Stepwise substitution of a minibinder against TDSAC_0873

The target was the UPF0102 protein TDSAC_0873 from Thermodesulfobium, or possibly one domain of it.

Target sequence: MSNRDKGNIYESIACNYLIGNGYIVCDRNLSAGVGEIDILAKKDNILVLVEVKGKSSEKFGHPLEFITKNKLLRIKKAYNLLLSQGILPEHEIVRVDLIYFKANSEYVHIIGDDWIL

Starting binder sequence: MSREERRRRRRFRRALRRYYRRLRREGKSEEEIFRILARYYLENLGPPEVEFPGGPSPSAREEYLAAAIIYNILKFLYLDR

Co-folded model of the target and the binder:
Amino acid sequence: MSNRDKGNIYESIACNYLIGNGYIVCDRNLSAGVGEIDILAKKDNILVLVEVKGKSSEKFGHPLEFITKNKLLRIKKAYNLLLSQGILPEHEIVRVDLIYFKANSEYVHIIGDDWIL
Amino acid sequence: MSREERRRRRRFRRALRRYYRRLRREGKSEEEIFRILARYYLENLGPPEVEFPGGPSPSAREEYLAAAIIYNILKFLYLDR
Repeated sequence: MSNRDKGNIYESIACNYLIGNGYIVCDRNLSAGVGEIDILAKKDNILVLVEVKGKSSEKFGHPLEFITKNKLLRIKKAYNLLLSQGILPEHEIVRVDLIYFKANSEYVHIIGDDWIL
Repeated sequence: MSREERRRRRRFRRALRRYYRRLRREGKSEEEIFRILARYYLENLGPPEVEFPGGPSPSAREEYLAAAIIYNILKFLYLDR
């Protein structure tokens, strides 16, 4: 099974999890300029930008950190562009969450704070 | 979250960014820096907010919590205003 196939499966599991926990999944694989958002979700007045990531290494302080940094910056760029275009759902708070997979049935939802904006 | 707690968390985020920059200037490795910052995070904010929908094994729980701390630190360093 390719990494792209695993990523597609993880994203589908993440969407089902979010829906089952009271989120509305507004869009998936949303591209805006040079940025992208894996899952755009909403719960109450909170817009949630969700990153989906599968485990590939134990090294969070090394190359994985750089990859995550670039992804976070792309999420921010996509959000800012979409916000300026007025096409995002109404929200009072924006949050960045991570759903991190070791396997299809083993994952964690890391719930963000409201401090990115 | 209360107004006081928001101010406290904002002050912490600024302090953490300053700490990161200082550790970088001291020439510490990224691995050592994030170990230090993770301890600093726990001392000031406690464990991160996480959900375990799949119910990870007890042996994996610590790994997920460590990942959550590192991810939150990365957000503080690169997304925070």

All structures and effects described here come from computational prediction rather than measurement, and real binding may differ.

Step 1. The substitutions p.Arg13Ile and p.Ala68Met made predicted binding much weaker. In the binder's first helix, Arg13 had made no lasting contact, while Ala68 in the third helix had rested against target Ile110. Methionine may have been too large there, but the variant could not be placed reliably on the target, leaving the cause uncertain. The starting design remained the parent sequence.

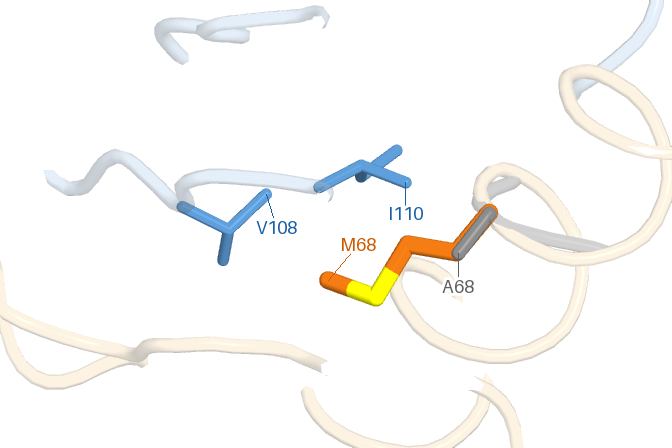
The p.Ala68Met substitution beside target Val108 and Ile110, with the old side chain gray, the new one orange and target residues blue. Throughout, dashed lines are the polar contacts of just the one model drawn; the description keeps to bonds found in a majority of the models.

Step 2. Together, p.Glu49Arg and p.Tyr71Phe were predicted to be neutral. Binder loop position 49 kept its backbone hydrogen bond and packing with target Ile111, although arginine brought a positive charge near target Arg95. In the third helix, removing the Tyr71 hydroxyl cost a hydrogen bond to target Glu51, and the ring settled against target Ile67, Val96, Asp97, Leu98 and Ile110. Gains and losses may have cancelled, and neither substitution was kept.

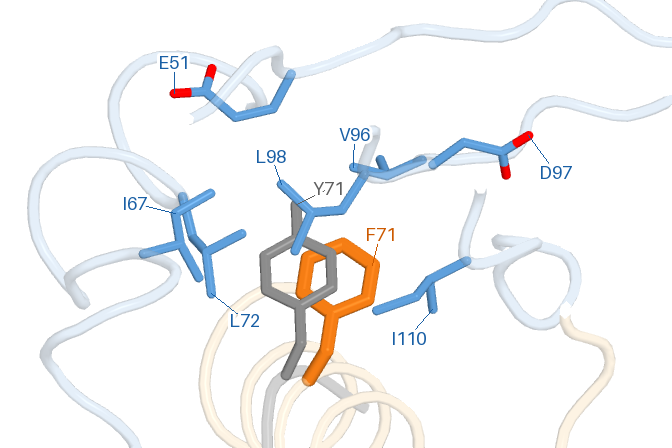
The p.Tyr71Phe substitution with target Glu51, Ile67, Val96, Leu98 and Ile110.

Step 3. A variant carrying p.Ala67Trp and p.Tyr71Leu, both in the third helix, underperformed in silico and was discarded. Tryptophan retained the alanine's contact with target Tyr100 and traded target Phe60 for Pro63 and Phe66. Leucine lay against target Ile67 and Leu72 but lost the tyrosine's contacts with target Glu51 and Leu98. Either the added bulk or the missing ring could have spoiled the fit.

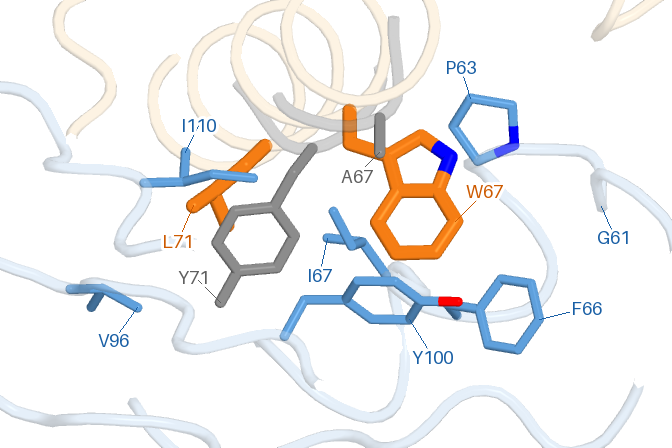
The p.Tyr71Leu and p.Ala67Trp substitutions with target Pro63, Phe66, Ile67 and Tyr100.

Step 4. With p.Arg9His and p.Glu51Asp, predicted binding was stronger. In the binder's first helix, histidine replaced a salt bridge to target Asp113 with a hydrogen bond and close packing against the same residue. In the loop, Asp51 preserved the backbone pairing with target His109 and gained a hydrogen bond to target Tyr17, perhaps because the shorter acid was better positioned to accept it. Their separate contributions were unresolved, and both entered the parent sequence.

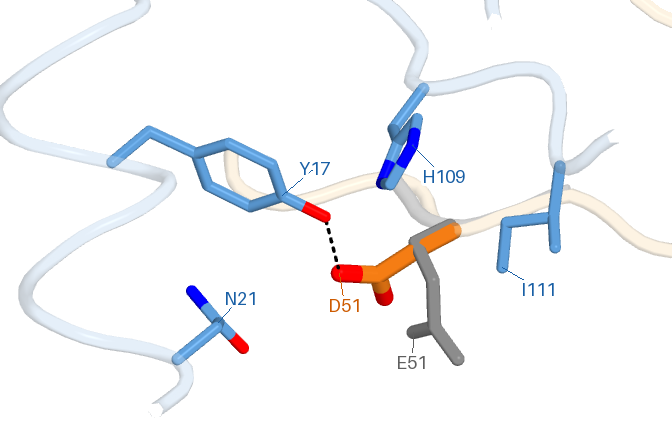
The p.Glu51Asp substitution with target Tyr17, Asn21, His109 and Ile111.

Step 5. The third-helix pair p.Ile70Leu and p.Tyr78Gly was predicted to be strongly deleterious. Binder Ile70 had packed against target Leu64, whereas leucine only grazed target Pro63. Glycine removed the ring that had lain against target Lys69 and may also have loosened the helix, since nearby binder Phe76 and Leu79 lost hydrophobic contacts. The parent sequence was retained.

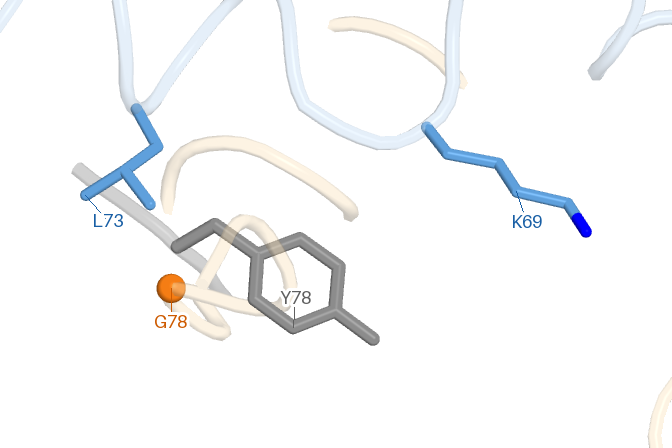
The p.Tyr78Gly substitution with target Lys69 and Leu73.

Step 6. Introducing p.Pro56Asn and p.Ala68Leu gave much weaker predicted binding, and both were dropped. Binder loop residue Pro56 had only brushed target Glu106, while asparagine hydrogen-bonded to the backbone of target Tyr107. Leu68 still met target Ile110, but binder His9 and Tyr64 lost some packing. Taken with step 1, this suggested little room at position 68, although neither enlargement was tested alone.

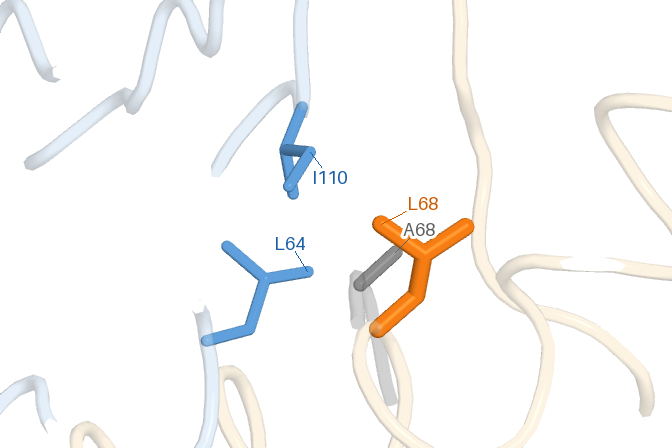
The p.Ala68Leu substitution with target Leu64 and Ile110.

Step 7. The combination of p.Arg6Ile and p.Glu49Phe underperformed the parent sequence in silico and was set aside. Binder Arg6 had reached from the first helix to target Trp115, but the shorter isoleucine found no stable partner. Phe49 kept the loop's backbone bond to target Ile111 without packing against it. Binder His9 also disengaged from target Asp113, suggesting a looser hold by the first helix.

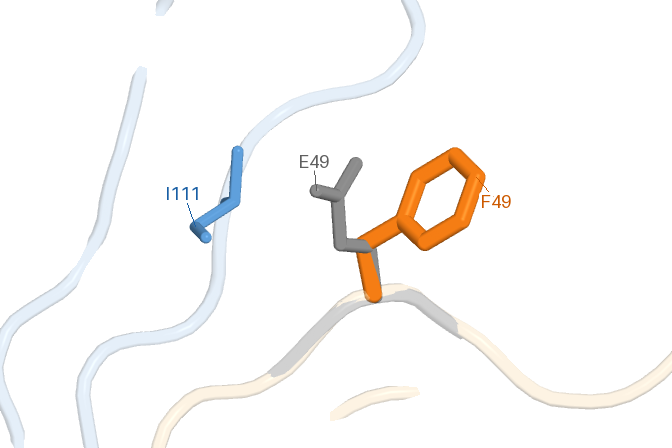
The p.Glu49Phe substitution beside target Ile111.

Step 8. Predicted binding was weaker after p.Tyr71Ile and p.Arg81Lys, so neither was adopted. Binder Ile71 contacted target Phe66, Ile67 and Leu98, but gave up target Leu72 and the hydrogen bond to target Glu51. At the binder's C-terminus, lysine made only glancing contact with target Ile116 and Leu117, where arginine had made none that persisted. As in step 3, a branched aliphatic side chain appeared a poor replacement for the ring at position 71.

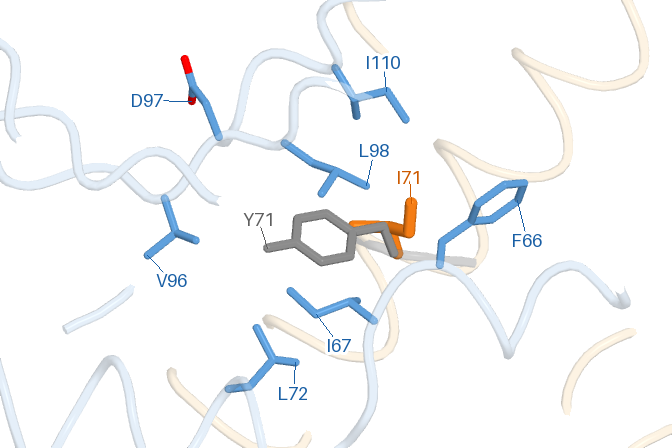
The p.Tyr71Ile substitution with target Phe66, Ile67, Leu72 and Leu98.

Step 9. The substitutions p.Asp51Tyr and p.Tyr78Leu were predicted to be deleterious. Binder Tyr51 maintained the loop's backbone pairing and leaned on target Ile111, but lost the hydrogen bond to target Tyr17. Leu78 in the third helix touched target Leu72 as well as Lys69, while binder Phe76 and Leu79 parted from target Ile116 and Leu117, respectively. The new packing apparently did not repay these losses, and the parent sequence stood.

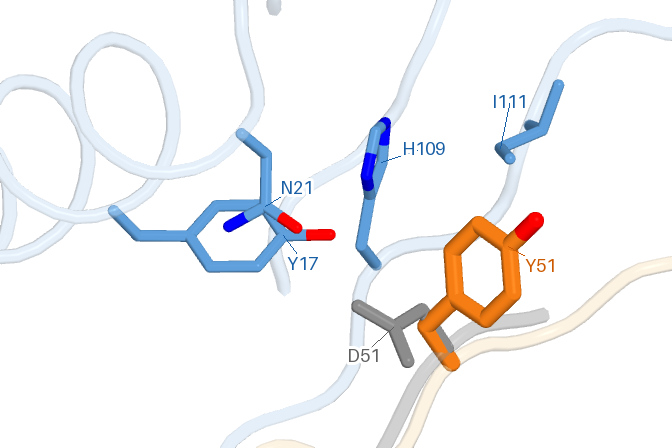
The p.Asp51Tyr substitution with target Tyr17, His109 and Ile111.

Step 10. Pairing p.Asp51Arg with p.Leu79Ile weakened predicted binding, and the variant was abandoned. Like tyrosine, binder Arg51 exchanged the bond to target Tyr17 for packing on target Ile111. Near the end of the third helix, Ile79 kept target Leu72 and Lys76 but no longer reached Val96, Ile116 or Leu117. Branching closer to the backbone may have limited its reach across this hydrophobic surface.

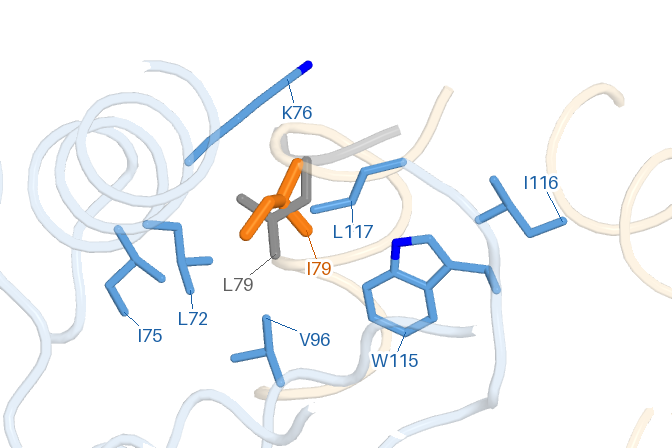
The p.Leu79Ile substitution with target Leu72, Lys76, Val96, Ile116 and Leu117.

Step 11. A variant with p.Met1Tyr and p.Val50Phe underperformed by a wide margin in silico and was not kept. At the binder's N-terminus, tyrosine packed against target Asp114 and Trp115, where methionine had only skimmed Asp114. In the loop, Phe50 met target Val108 and Ile110, just as valine had. These contacts did not explain so large a decline, although binder His9 lost its hold on target Asp113.

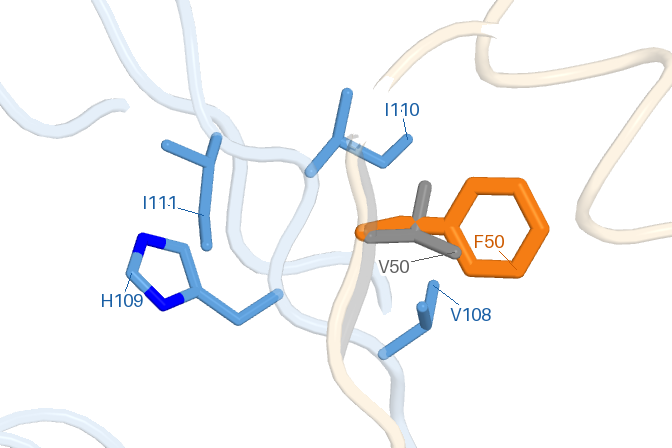
The p.Val50Phe substitution beside target Val108 through Ile111.

Step 12. The adjacent third-helix substitutions p.Tyr71Phe and p.Asn72Arg were predicted to be beneficial, and both joined the parent sequence. Binder Phe71 gave up the bond to target Glu51 and lay in a largely hydrophobic patch that included target Ile67, Val96, Leu98 and Ile110. Asparagine had scarcely touched the target, but the longer, cationic Arg72 formed a salt bridge with target Asp113 and a hydrogen bond to the target Ile111 backbone. Binder Lys75 also turned from target Leu72 and Val96 to pair with Asp113. Because Phe71 had been part of a neutral pair in step 2, arginine seemed the likelier source of the gain, though it was not isolated.

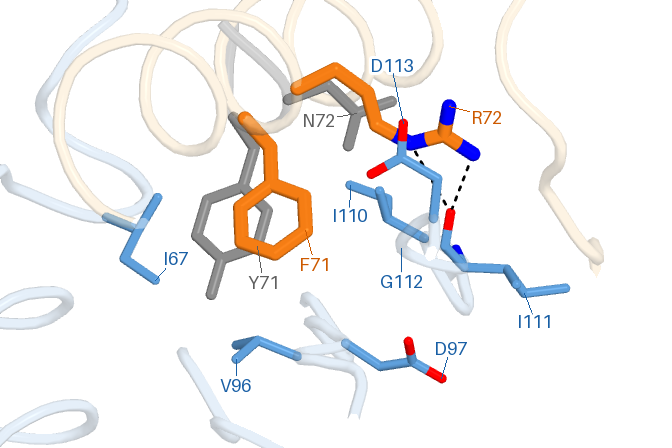
The p.Tyr71Phe and p.Asn72Arg substitutions with target Ile67, Val96, Ile110, Ile111 and Asp113.

Step 13. With p.Glu31Met and p.Asp80Glu, predicted binding fell sharply. In the binder's second helix, methionine packed against target His62 and Pro63, where glutamate had hardly made contact. Binder Asp80 had hydrogen-bonded to the backbone of target Ile116, but the longer glutamate lost this bond and only brushed target Asp114 and Trp115. Side-chain length may therefore have mattered even with the charge conserved. The parent sequence was unchanged.

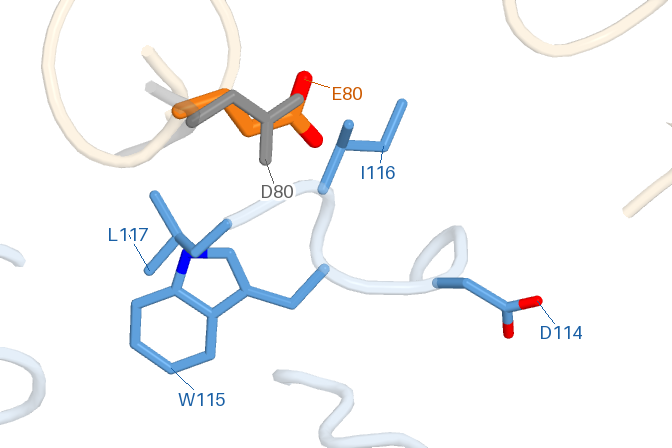
The p.Asp80Glu substitution beside target Asp114 through Leu117.

Step 14. The pair p.Asp51Asn and p.Ala60Pro underperformed in silico and was rejected. Despite its similar size, binder Asn51 lost the hydrogen bond to target Tyr17, consistent with a short carboxylate being the better acceptor. Early in the third helix, Pro60 remained marginal to target Lys102, as alanine had been. Further away, binder Lys75 lost its salt bridge to target Asp113.

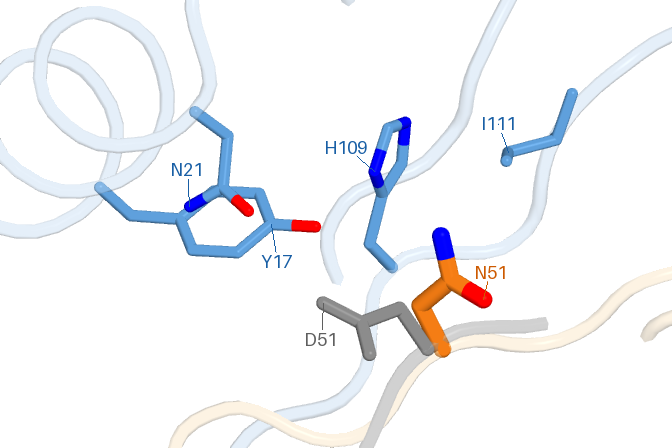
The p.Asp51Asn substitution with target Tyr17, Asn21 and His109.

Step 15. Two first-helix substitutions, p.Arg6His and p.Arg13Lys, were predicted to be highly deleterious, and neither was carried forward. Binder Arg6 now formed a salt bridge with target Asp114 in the parent sequence, which the shorter, mostly uncharged histidine did not reproduce. Lys13 lost only a faint contact with target Ile116. As in step 7, binder His9 released target Asp113, suggesting that Arg6 helped to position this helix.

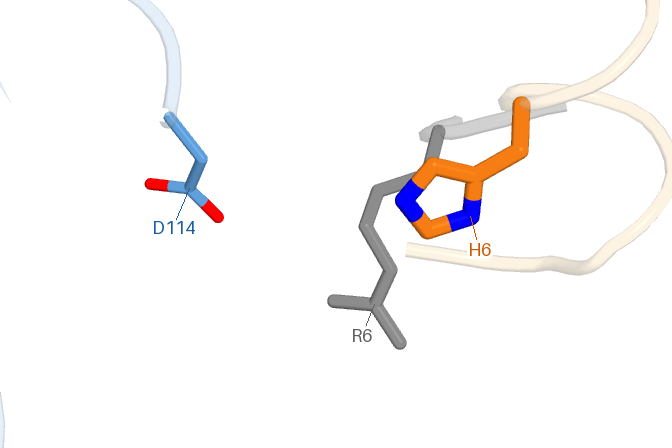
The p.Arg6His substitution beside target Asp114.

Step 16. A variant bearing p.Pro56Val and p.Ala60Glu outperformed the parent sequence in silico and replaced it. Binder Val56 made no persistent contact from the loop, where proline had contributed little. In the third helix, Glu60 turned alanine's slight contact with target Lys102 into a salt bridge, despite lying near the like-charged target Glu106. The ion pair was a plausible cause, although an effect of valine on the loop could not be excluded.

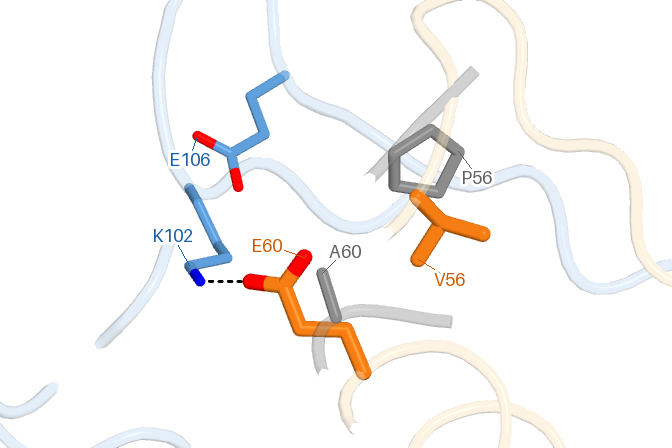
The p.Ala60Glu and p.Pro56Val substitutions with target Lys102 and Glu106.

Step 17. Predicted binding was weaker with p.Arg35Ala and p.Lys75Val, which were not retained. Position 35 in the binder's second helix had no regular target partner as either residue. In the third helix, Val75 packed against target Leu72 and Ile116, but forfeited lysine's salt bridge to target Asp113 and hydrogen bond to the target Asp114 backbone. Binder His9 also left Asp113. Hydrophobic contact appeared a poor exchange for this polar network.

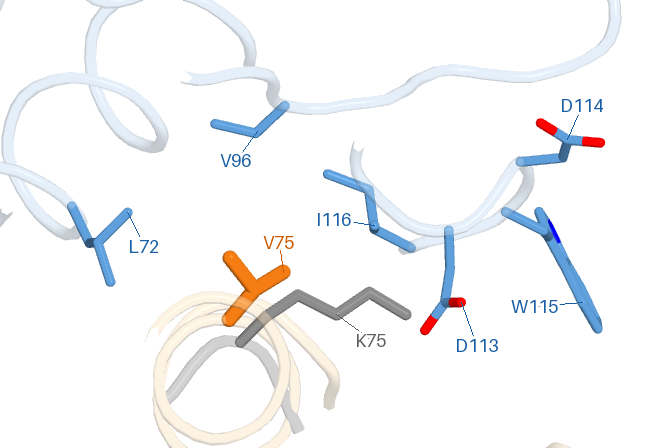
The p.Lys75Val substitution with target Leu72, Asp113, Asp114 and Ile116.

The best design was the product of step 16, carrying p.Arg9His, p.Glu51Asp, p.Pro56Val, p.Ala60Glu, p.Tyr71Phe and p.Asn72Arg. It far outperformed the starting design in silico, and its interface was predicted with confidence.

Final binder sequence: MSREERRRHRRFRRALRRYYRRLRREGKSEEEIFRILARYYLENLGPPEVDFPGGVSPSEREEYLAAAIIFRILKFLYLDR

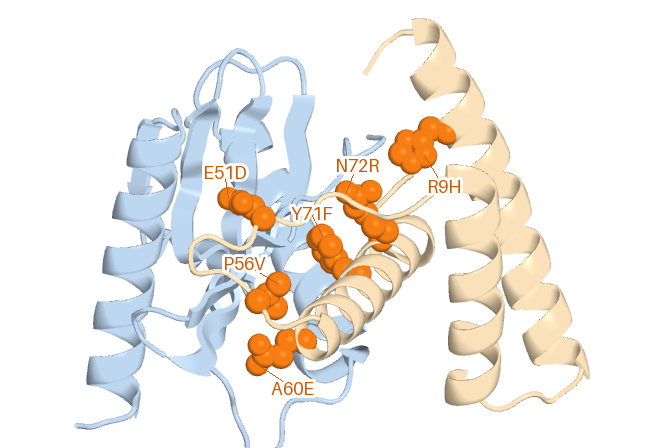
The whole final complex, with the target pale blue, the binder pale orange and side chains that differ from the start shown as orange spheres.

Because substitutions were tested in pairs, the preferences at individual positions remained inferences. At the target's acidic Asp113 and Asp114, the predictions favored cationic or hydrogen-bonding partners: binder Arg6, His9, Arg72 and Lys75. Along the target segment from His109 to Ile111, they favored backbone pairing with binder residues 49 and 51, with aspartate at 51 to engage target Tyr17. Acids also suited binder position 60, opposite target Lys102, and position 80, where aspartate met the target Ile116 backbone.

On the hydrophobic face, the predictions favored an aromatic ring at binder position 71, against target Ile67, Val96 and Ile110, with small alanines at 67 and 68. Binder Tyr64 covered target Phe60, Phe66, Tyr100 and Val108, while Ile70, Tyr78 and Leu79 extended the packing along the helix. The changes to avoid, by these predictions, were added bulk at binder positions 50, 67 and 68, loss of the rings at 71 and 78, replacement of Arg6, Asp51, Lys75 or Asp80, and anything that drew His9 away from target Asp113.